# Side-chain changes in an antibody Fv against a glutathione transferase

The binder, an antibody Fv, covered a surface of Panheteroptera glutathione transferase where glycine-rich loops and exposed leucines lie between charged helices. The binding effects described here come from predictions on computed structures, and nothing was measured.

Target sequence: MVVKVTYFAMTGLGEPIRLMLAVTKTEFEDIRLNKEQWRKLKPTLKSPHLPMLEMDGRTLFQSLSISRYLARKHGLSGSNEEEDLDIDMTADTLEDMRRNVIVHYYQPDSEERNKGLKKSIEETIPFYLKLFEKQLEENNGYLAAGKLTWADIWFLSHSDYLSSLMGQDLLVNFPKLKKHQEALRGLPGIKEYLAKRPPHPQDHRVFFN

Starting heavy and light chains: VH: EVQLQESGPSLVKPSQTLSLTCSVTGDSITNGWWSWIRKFPGNKLEYMGYIRKGDRTFYHPSLKSRISITRDTSKNQYYLQLNSVTTEDTATYYCASLWRGVWGAGTTVTVSS VL: DIVLTQSPATLSVTPGDSVSLSCRASQSIIVILHWYQQKSHESPRLLIKYAESLESGIPSRFSGSGSGTDFTLSINSVETEDFGMYFCQQDLSRPFTFGGGTKLEIK

Modelled complex:
């Protein structure tokens, strides 16, 4: 049975699933759609949601739920309820950062959009990254639980995605987060996946206009 | 640059309490996860437990009834207490930061009457 | 508890030989397996993290491979300073556990 991930031809919310499958050394078909391919596929599906994971005879959706499921299946979750709470708070905070940035990025070109992007780079993103830098200090180089968990993979995905949207390395002034990112990119499975991953789109809005 | 050094008695009588100190230099123990590990005769290693921020601990289930790990952040030291020892607790005891890959030199403790 | 089983218990070799040490986990630990070396009268030294990632300062004759339950540490052309004990360790699941060790000794 072939594990399949279906998402747009970008990182976005598909990437956490791809990275989780990569780090767990799970073979998968990485299906990357353009806008027209999705329009054609969507009406043929009973549950037309992206990202979509086909695994073990099931069709799964919701990137956060899928990430948590794969983590529990492979031991990349907390060792108790308190650690799972810390992981969930981290993931939810990462989602807040993502949402507060993408609300500006996915607008048509305008002065308003430019102001939002500037605020994202100068204020919004640094606010959250300072919190995560401190979290690494408190968790001995991990975001939660003092060991590798899906919170780290979630961060890897989101920081890479937002850097691609902003057109710059958002971690350049956060040396602990940068070291963390480099360590995760070097993990077996992830390293091989990243070597084969297509380059980021020049303009991610092409999937939604 | 982080260094750990164990200290304590080399001989403890059965039924007594084994108490060891780990002195840490080069970093504060306020954050991070600070472990105790022991190596038995025959070279078998056992992860005993850790202490971390907020004085939160984890203990190996087989030791849970007799082990205590504590710390004094003002001295940058953390401690192992193992109650009701037997000859089977004879081992070399290490303090360690496993995430850094840094271990102390170890201290050999013999439990004998 | 995740049990790590190392084999062989003892490996007797001549300097220049190439060797492989095995570590098998009682359940999948994906790639969360680390290798340590311990020479006589020394503390353990981290060689490899996450099955394959060679630590800074460790000679390139050391390499690691494996995932899931079966892992291998390889030493290409053993040198005299390589004799000692080798342990695998997992920190995916608590309690963190070590393998029983492989003694690499001169023939």

Numbering is sequential along each chain, without an antibody scheme. Each design was made from the running best and compared with it, and changes were carried forward only where stated.

## The light-chain footprint and nearby heavy-chain loops

The first design combined heavy R100Q with light V31H. The arginine had grazed target N140, and the valine had rested against target K25 and P188. The predicted effect was strongly negative. No reliable binding arrangement emerged, possibly because a bulkier, polar histidine fitted poorly beside the proline.

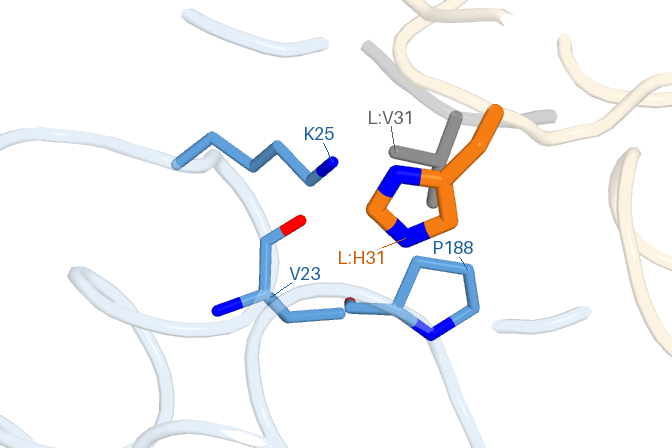
Light V31H near target V23, K25 and P188, with the old side chain in gray, the new one in orange and target residues in blue. Each close-up shows one of several predicted models, with close polar atoms joined by dashes; a bond that most other predictions lack is treated as absent in the text.

Light V31A shortened the same valine, while light Y50M replaced a CDR-L2 tyrosine that hydrogen-bonded to target Y142 and leaned on L187. Together they had a large negative predicted effect. Alanine kept only target P188. Methionine reached target Y142, A183, L184 and L187, but these nonpolar contacts may not have repaid the lost hydrogen bond.

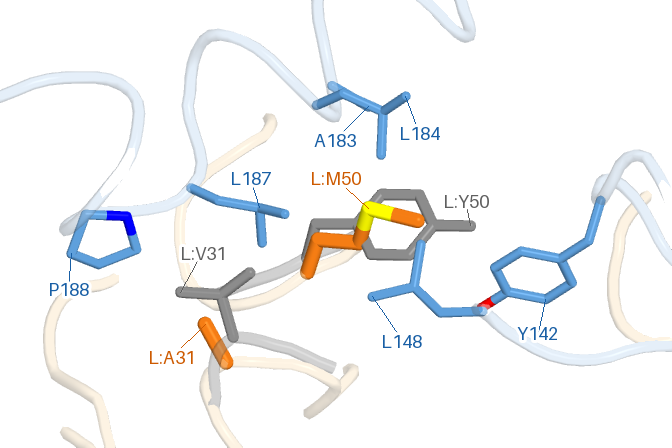
Light Y50M and V31A near target Y142, L187 and P188, with the old binder laid onto the new pose.

Heavy Y50K came with light L92S. The tyrosine had brushed target E83; the CDR-L3 leucine had lain against target G75 and L76, its backbone hydrogen-bonded to K147. The prediction was sharply negative. The Fv could not be placed reliably, perhaps because serine offered too little nonpolar surface.

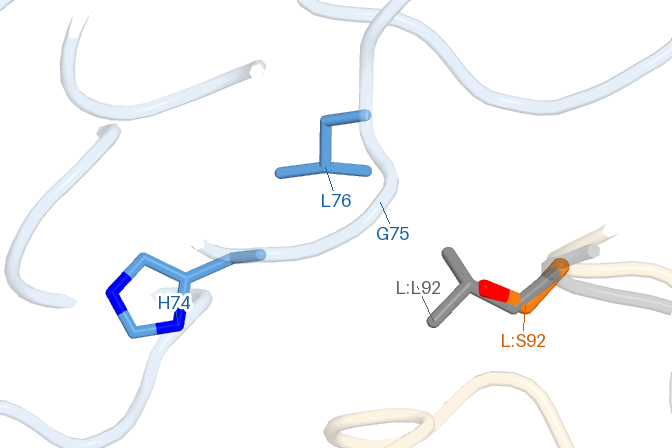
Light L92S beside target H74, G75 and L76.

Light L92F put a ring in that position, and light I32E replaced an isoleucine at the edge of target L148. Again the predicted effect was strongly negative. The complex was uncertain, although a carboxylate beside leucine and a rigid ring against the loop were both plausible liabilities.

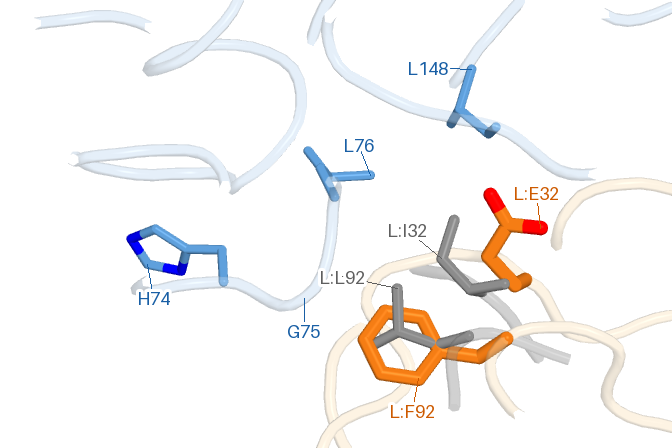
Light L92F and I32E near target G75, L76 and L148.

The next design joined heavy G32N, at a glycine skirting target E137, E138 and N140, to light I30T, at an isoleucine seated against target T24, H74 and L76. A large negative effect was predicted. The model settled on no dependable arrangement; smaller, polar threonine may have covered the isoleucine's patch poorly.

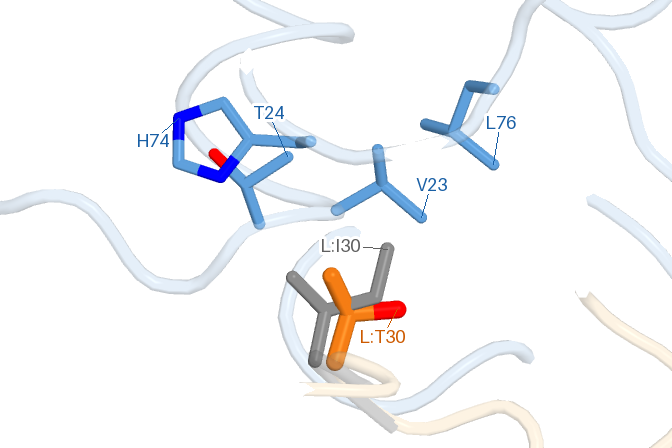
Light I30T beside target T24, H74 and L76.

Light Y50M, removing the hydroxyl bonded to target Y142, returned with light D91Q, at an aspartate in marginal contact with target K147. The pair's predicted effect was heavily negative. No trustworthy complex formed, and losing a negative charge near the lysine may have compounded the loss of tyrosine.

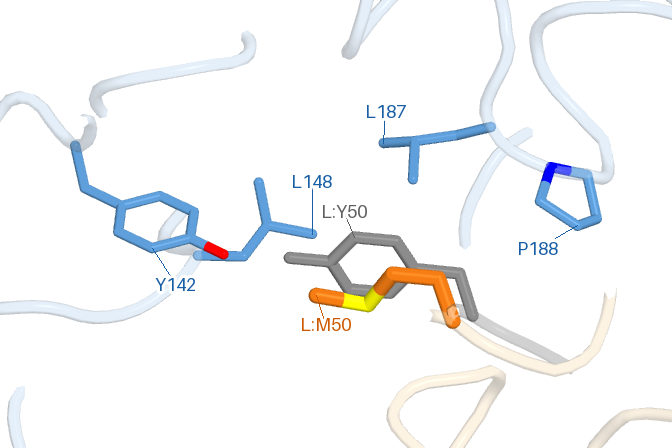
Light Y50M near target Y142, L148 and L187, with the variant laid onto the earlier pose.

## CDR-H1 and the light-chain contacts

Heavy G32R and W33F altered adjacent CDR-H1 residues, the glycine near target E137 and a tryptophan lying on target A145 and G146. The predicted effect was positive, and this design became the running best. Arginine lay against target E137 and hydrogen-bonded to its backbone. Phenylalanine kept the tryptophan's contacts, added target N139 and N140, and bonded to N140 through its own backbone. The smaller ring may have let the loop settle closer, though neither change was tested alone.

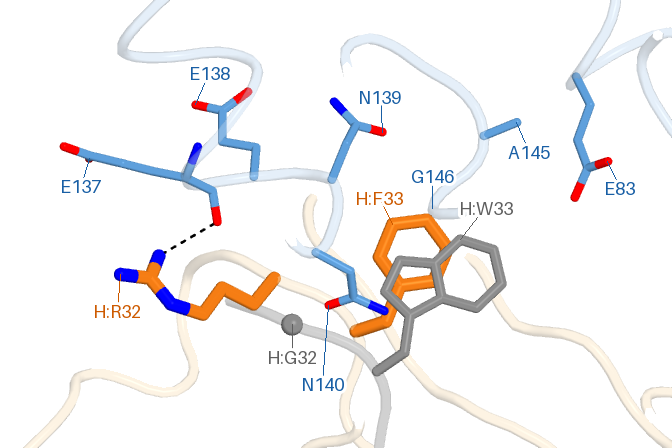
Heavy W33F and G32R near target E137, N139, N140, A145 and G146.

Heavy F33D then removed that ring, while light E52Y replaced a glutamate touching target P188 and close to the like charge of E192. The outcome was a strongly negative predicted effect. The Fv's position became uncertain. Any relief of repulsion was probably outweighed by putting aspartate against the uncharged target loop, or by the tyrosine's bulk.

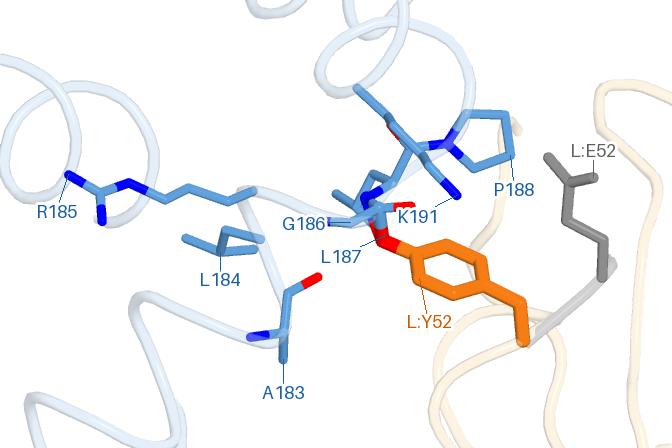
Light E52Y near target L187, P188 and K191.

Light Y50F deleted the hydroxyl bonded to target Y142, and light L92V shortened the leucine on target G75 and L76. The predicted effect was negative. Phenylalanine touched target Y142, L148 and L187 without the hydrogen bond, while valine kept G75 and the K147 backbone bond but lost L76. The missing hydroxyl, the smaller side chain or both could have been responsible.

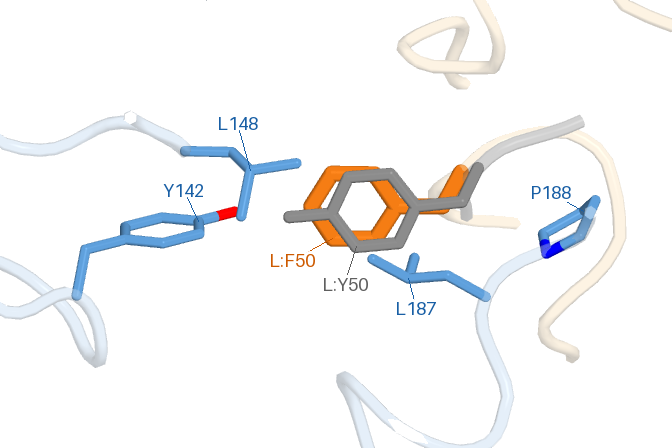
Light Y50F near target Y142, L148 and L187.

Heavy W99T replaced the CDR-H3 tryptophan resting on target N140, and light I32Y enlarged the isoleucine bordering target L148. Their predicted effect was negative and large. With no reliable structure the cause remained open, though tyrosine may have crowded the leucine.

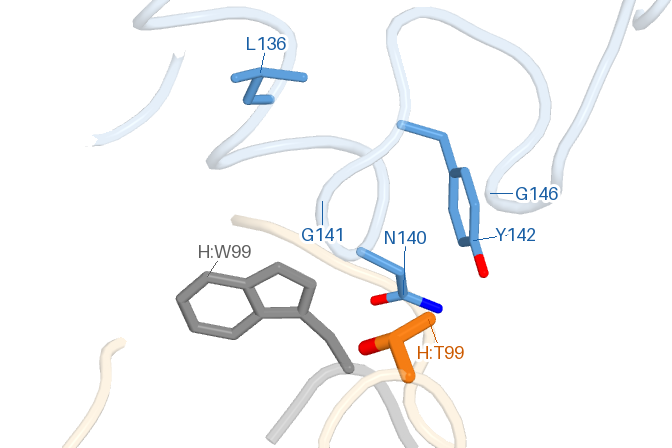
Heavy W99T near target N140, Y142 and G146, with the variant laid onto the earlier pose.

Light I30R, at the isoleucine now touching target T24 and L76, was paired with light S53T, at a serine grazing target G186. Here too the prediction was strongly negative. No credible complex resulted, and a long, charged arginine presumably suited the largely nonpolar patch poorly.

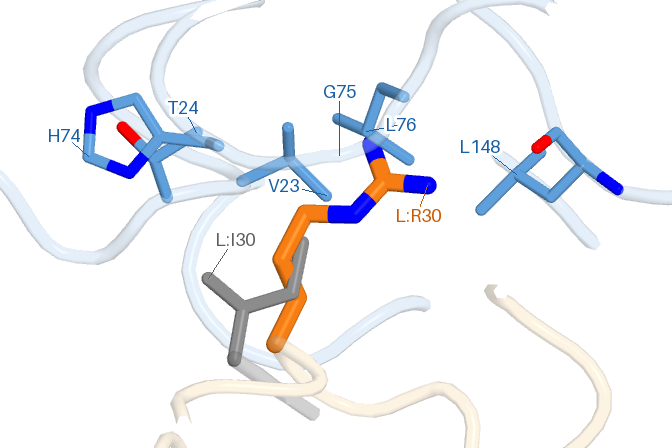
Light I30R near target T24, H74 and L76, with the variant laid onto the earlier pose.

## CDR-L3 and the heavy-chain loops

Heavy R32S removed the arginine bonded to target E137, and light L92F again replaced the leucine on target G75 and L76. A large negative effect was predicted. Serine only brushed target E137, while phenylalanine kept G75 and the K147 backbone bond but lost L76. Light R94 also left target S79, suggesting that the ring had disturbed CDR-L3.

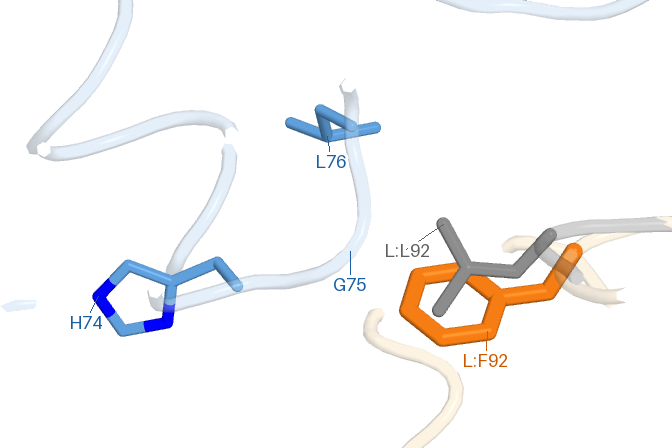
Light L92F beside target H74, G75 and L76.

Heavy W99G removed the side chain on target N140, and light L92I changed the branching of the residue on target G75 and L76. This pair had a positive predicted effect and became the running best. Glycine hardly reached target N140, and isoleucine kept G75 and the K147 backbone bond while giving up L76. Salt bridges appeared elsewhere, from heavy R56 to target E82 and from light E52 to target K191. A small shift of the Fv may therefore have mattered more than the local contacts.

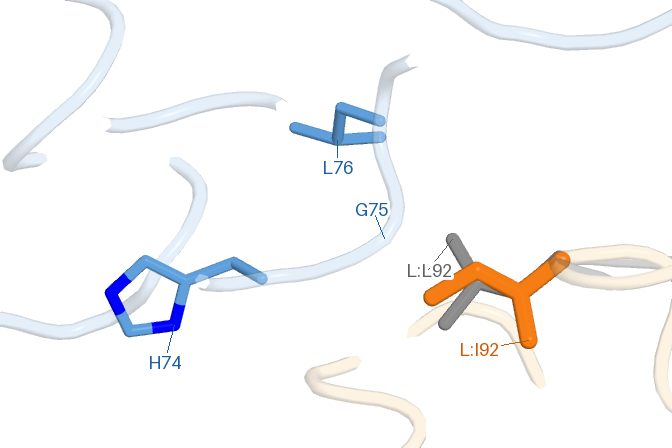
Light L92I beside target H74, G75 and L76.

Heavy G99I restored bulk near target N140. Its companion, light R94K, replaced an arginine that touched target S79, bonded to it through the backbone, formed a salt bridge with E83 and hydrogen-bonded to the A145 backbone. The predicted effect was strongly negative. Isoleucine touched target N140 and Y142; lysine kept the S79 contact and salt bridge but neither hydrogen bond. Despite new hydrogen bonds elsewhere, heavy F33 lost its bond to target N140 and heavy R52 its bridge to D86, so the added bulk may have displaced the heavy chain.

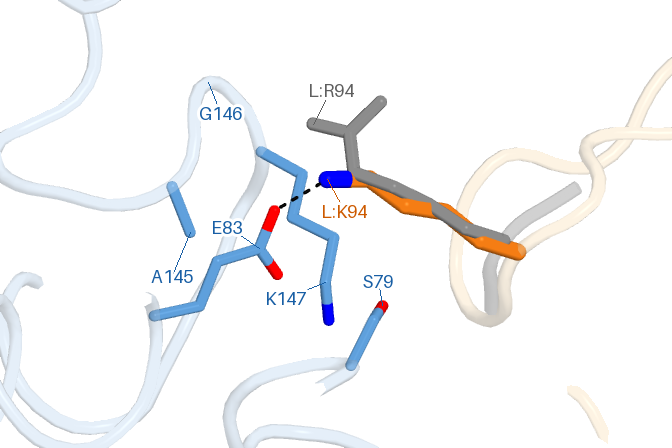
Light R94K near target S79, E83 and A145.

Heavy F33W and light I92L restored starting residues at the positions facing target N139, N140, A145 and G146, and target G75, respectively. The prediction was negative. Tryptophan kept those contacts but exchanged the N140 bond for one to the target E138 backbone, and leucine regained L76. The contacts did not clearly explain the decline.

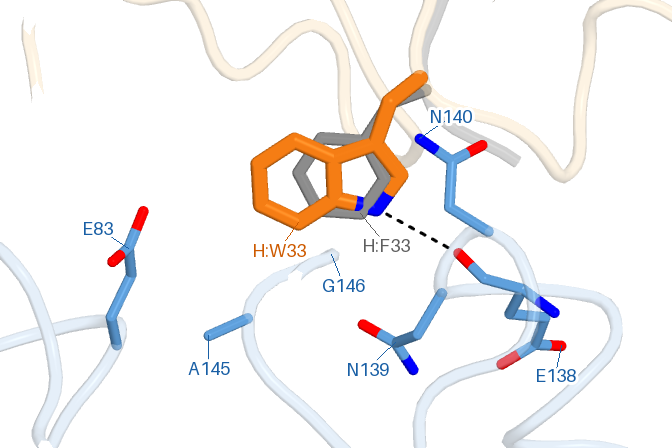
Heavy F33W near target E138, N139, N140, A145 and G146.

Heavy R32S, at an arginine now making backbone-to-backbone bonds with target E137 and E138, was combined with light I92E, at the isoleucine on target G75. They produced a large negative predicted effect. Both positions kept their contacts, and serine added a bond to target N140, but light R94 lost its backbone bond to S79. Partly burying glutamate, or removing a positive charge near the target's glutamates, may have been costly.

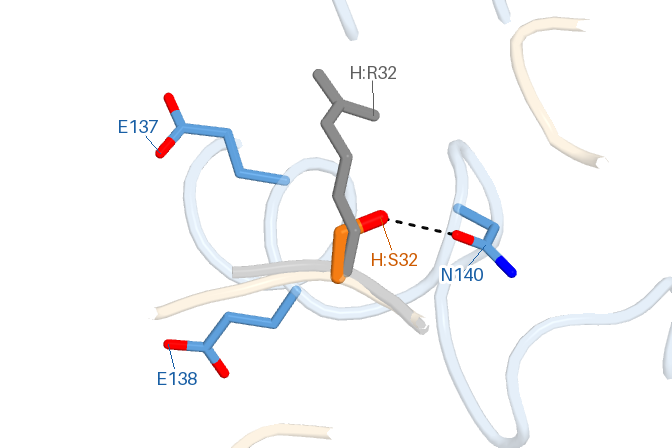
Heavy R32S near target E137, E138 and N140.

Light S93R replaced a serine grazing target S79, and light R94L replaced the arginine engaging target S79, E83 and A145. The predicted effect was positive, and both changes were kept. The new arginine only skimmed target S77, G78 and S79. Leucine retained the S79 contact and backbone bond but lost the E83 and A145 interactions. The contacts left the gain unexplained, although leucine may have been cheaper to bury.

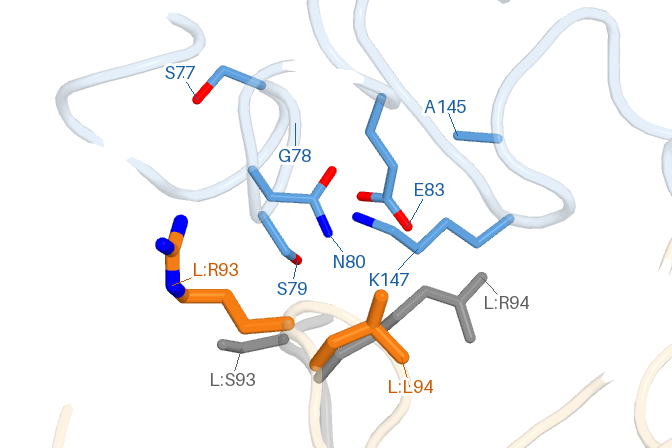
Light R94L and S93R near target S77, G78, S79, E83 and A145.

## The interface as a whole

That last design was the overall best, carrying heavy G32R, W33F and W99G and light L92I, S93R and R94L. Its interface was confidently modelled, and its predicted gain over the start was large.

Final heavy and light chains: VH: EVQLQESGPSLVKPSQTLSLTCSVTGDSITNRFWSWIRKFPGNKLEYMGYIRKGDRTFYHPSLKSRISITRDTSKNQYYLQLNSVTTEDTATYYCASLGRGVWGAGTTVTVSS VL: DIVLTQSPATLSVTPGDSVSLSCRASQSIIVILHWYQQKSHESPRLLIKYAESLESGIPSRFSGSGSGTDFTLSINSVETEDFGMYFCQQDIRLPFTFGGGTKLEIK

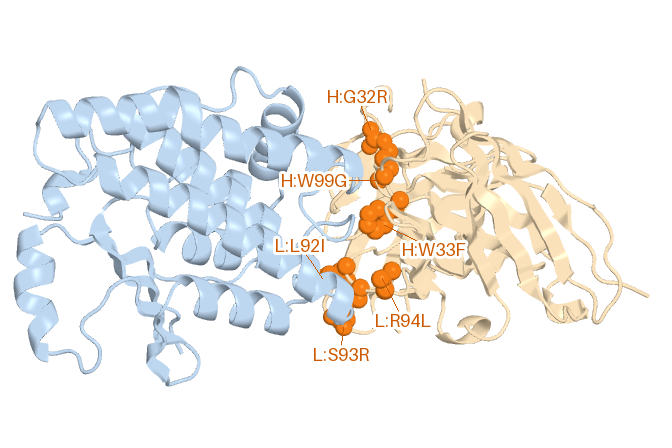
The final complex, with the target in pale blue, the binder in pale orange and side chains that differ from the start as orange spheres.

Because changes came in pairs, individual preferences remained inferences. On the heavy chain, the predictions favored R32 beside target E137, phenylalanine at 33 across the target N139 to G146 loop, and glycine at 99. Positive residues met the acidic rim, with heavy R52 and R56 bridging to target D86, R56 also to E82, and K53 to E138.

On the light chain, they favored aliphatic I30, V31 and I32 against target L76, P188 and L148, tyrosine at 50 bonded to target Y142, and E52 near target K191. CDR-L3 fared best with I92, R93 and L94, keeping backbone bonds to target K147 and S79. The predictions argued against polar or larger replacements at light 30 to 32, losing the light Y50 hydroxyl, serine, glutamate or phenylalanine at light 92, and aspartate at heavy 33.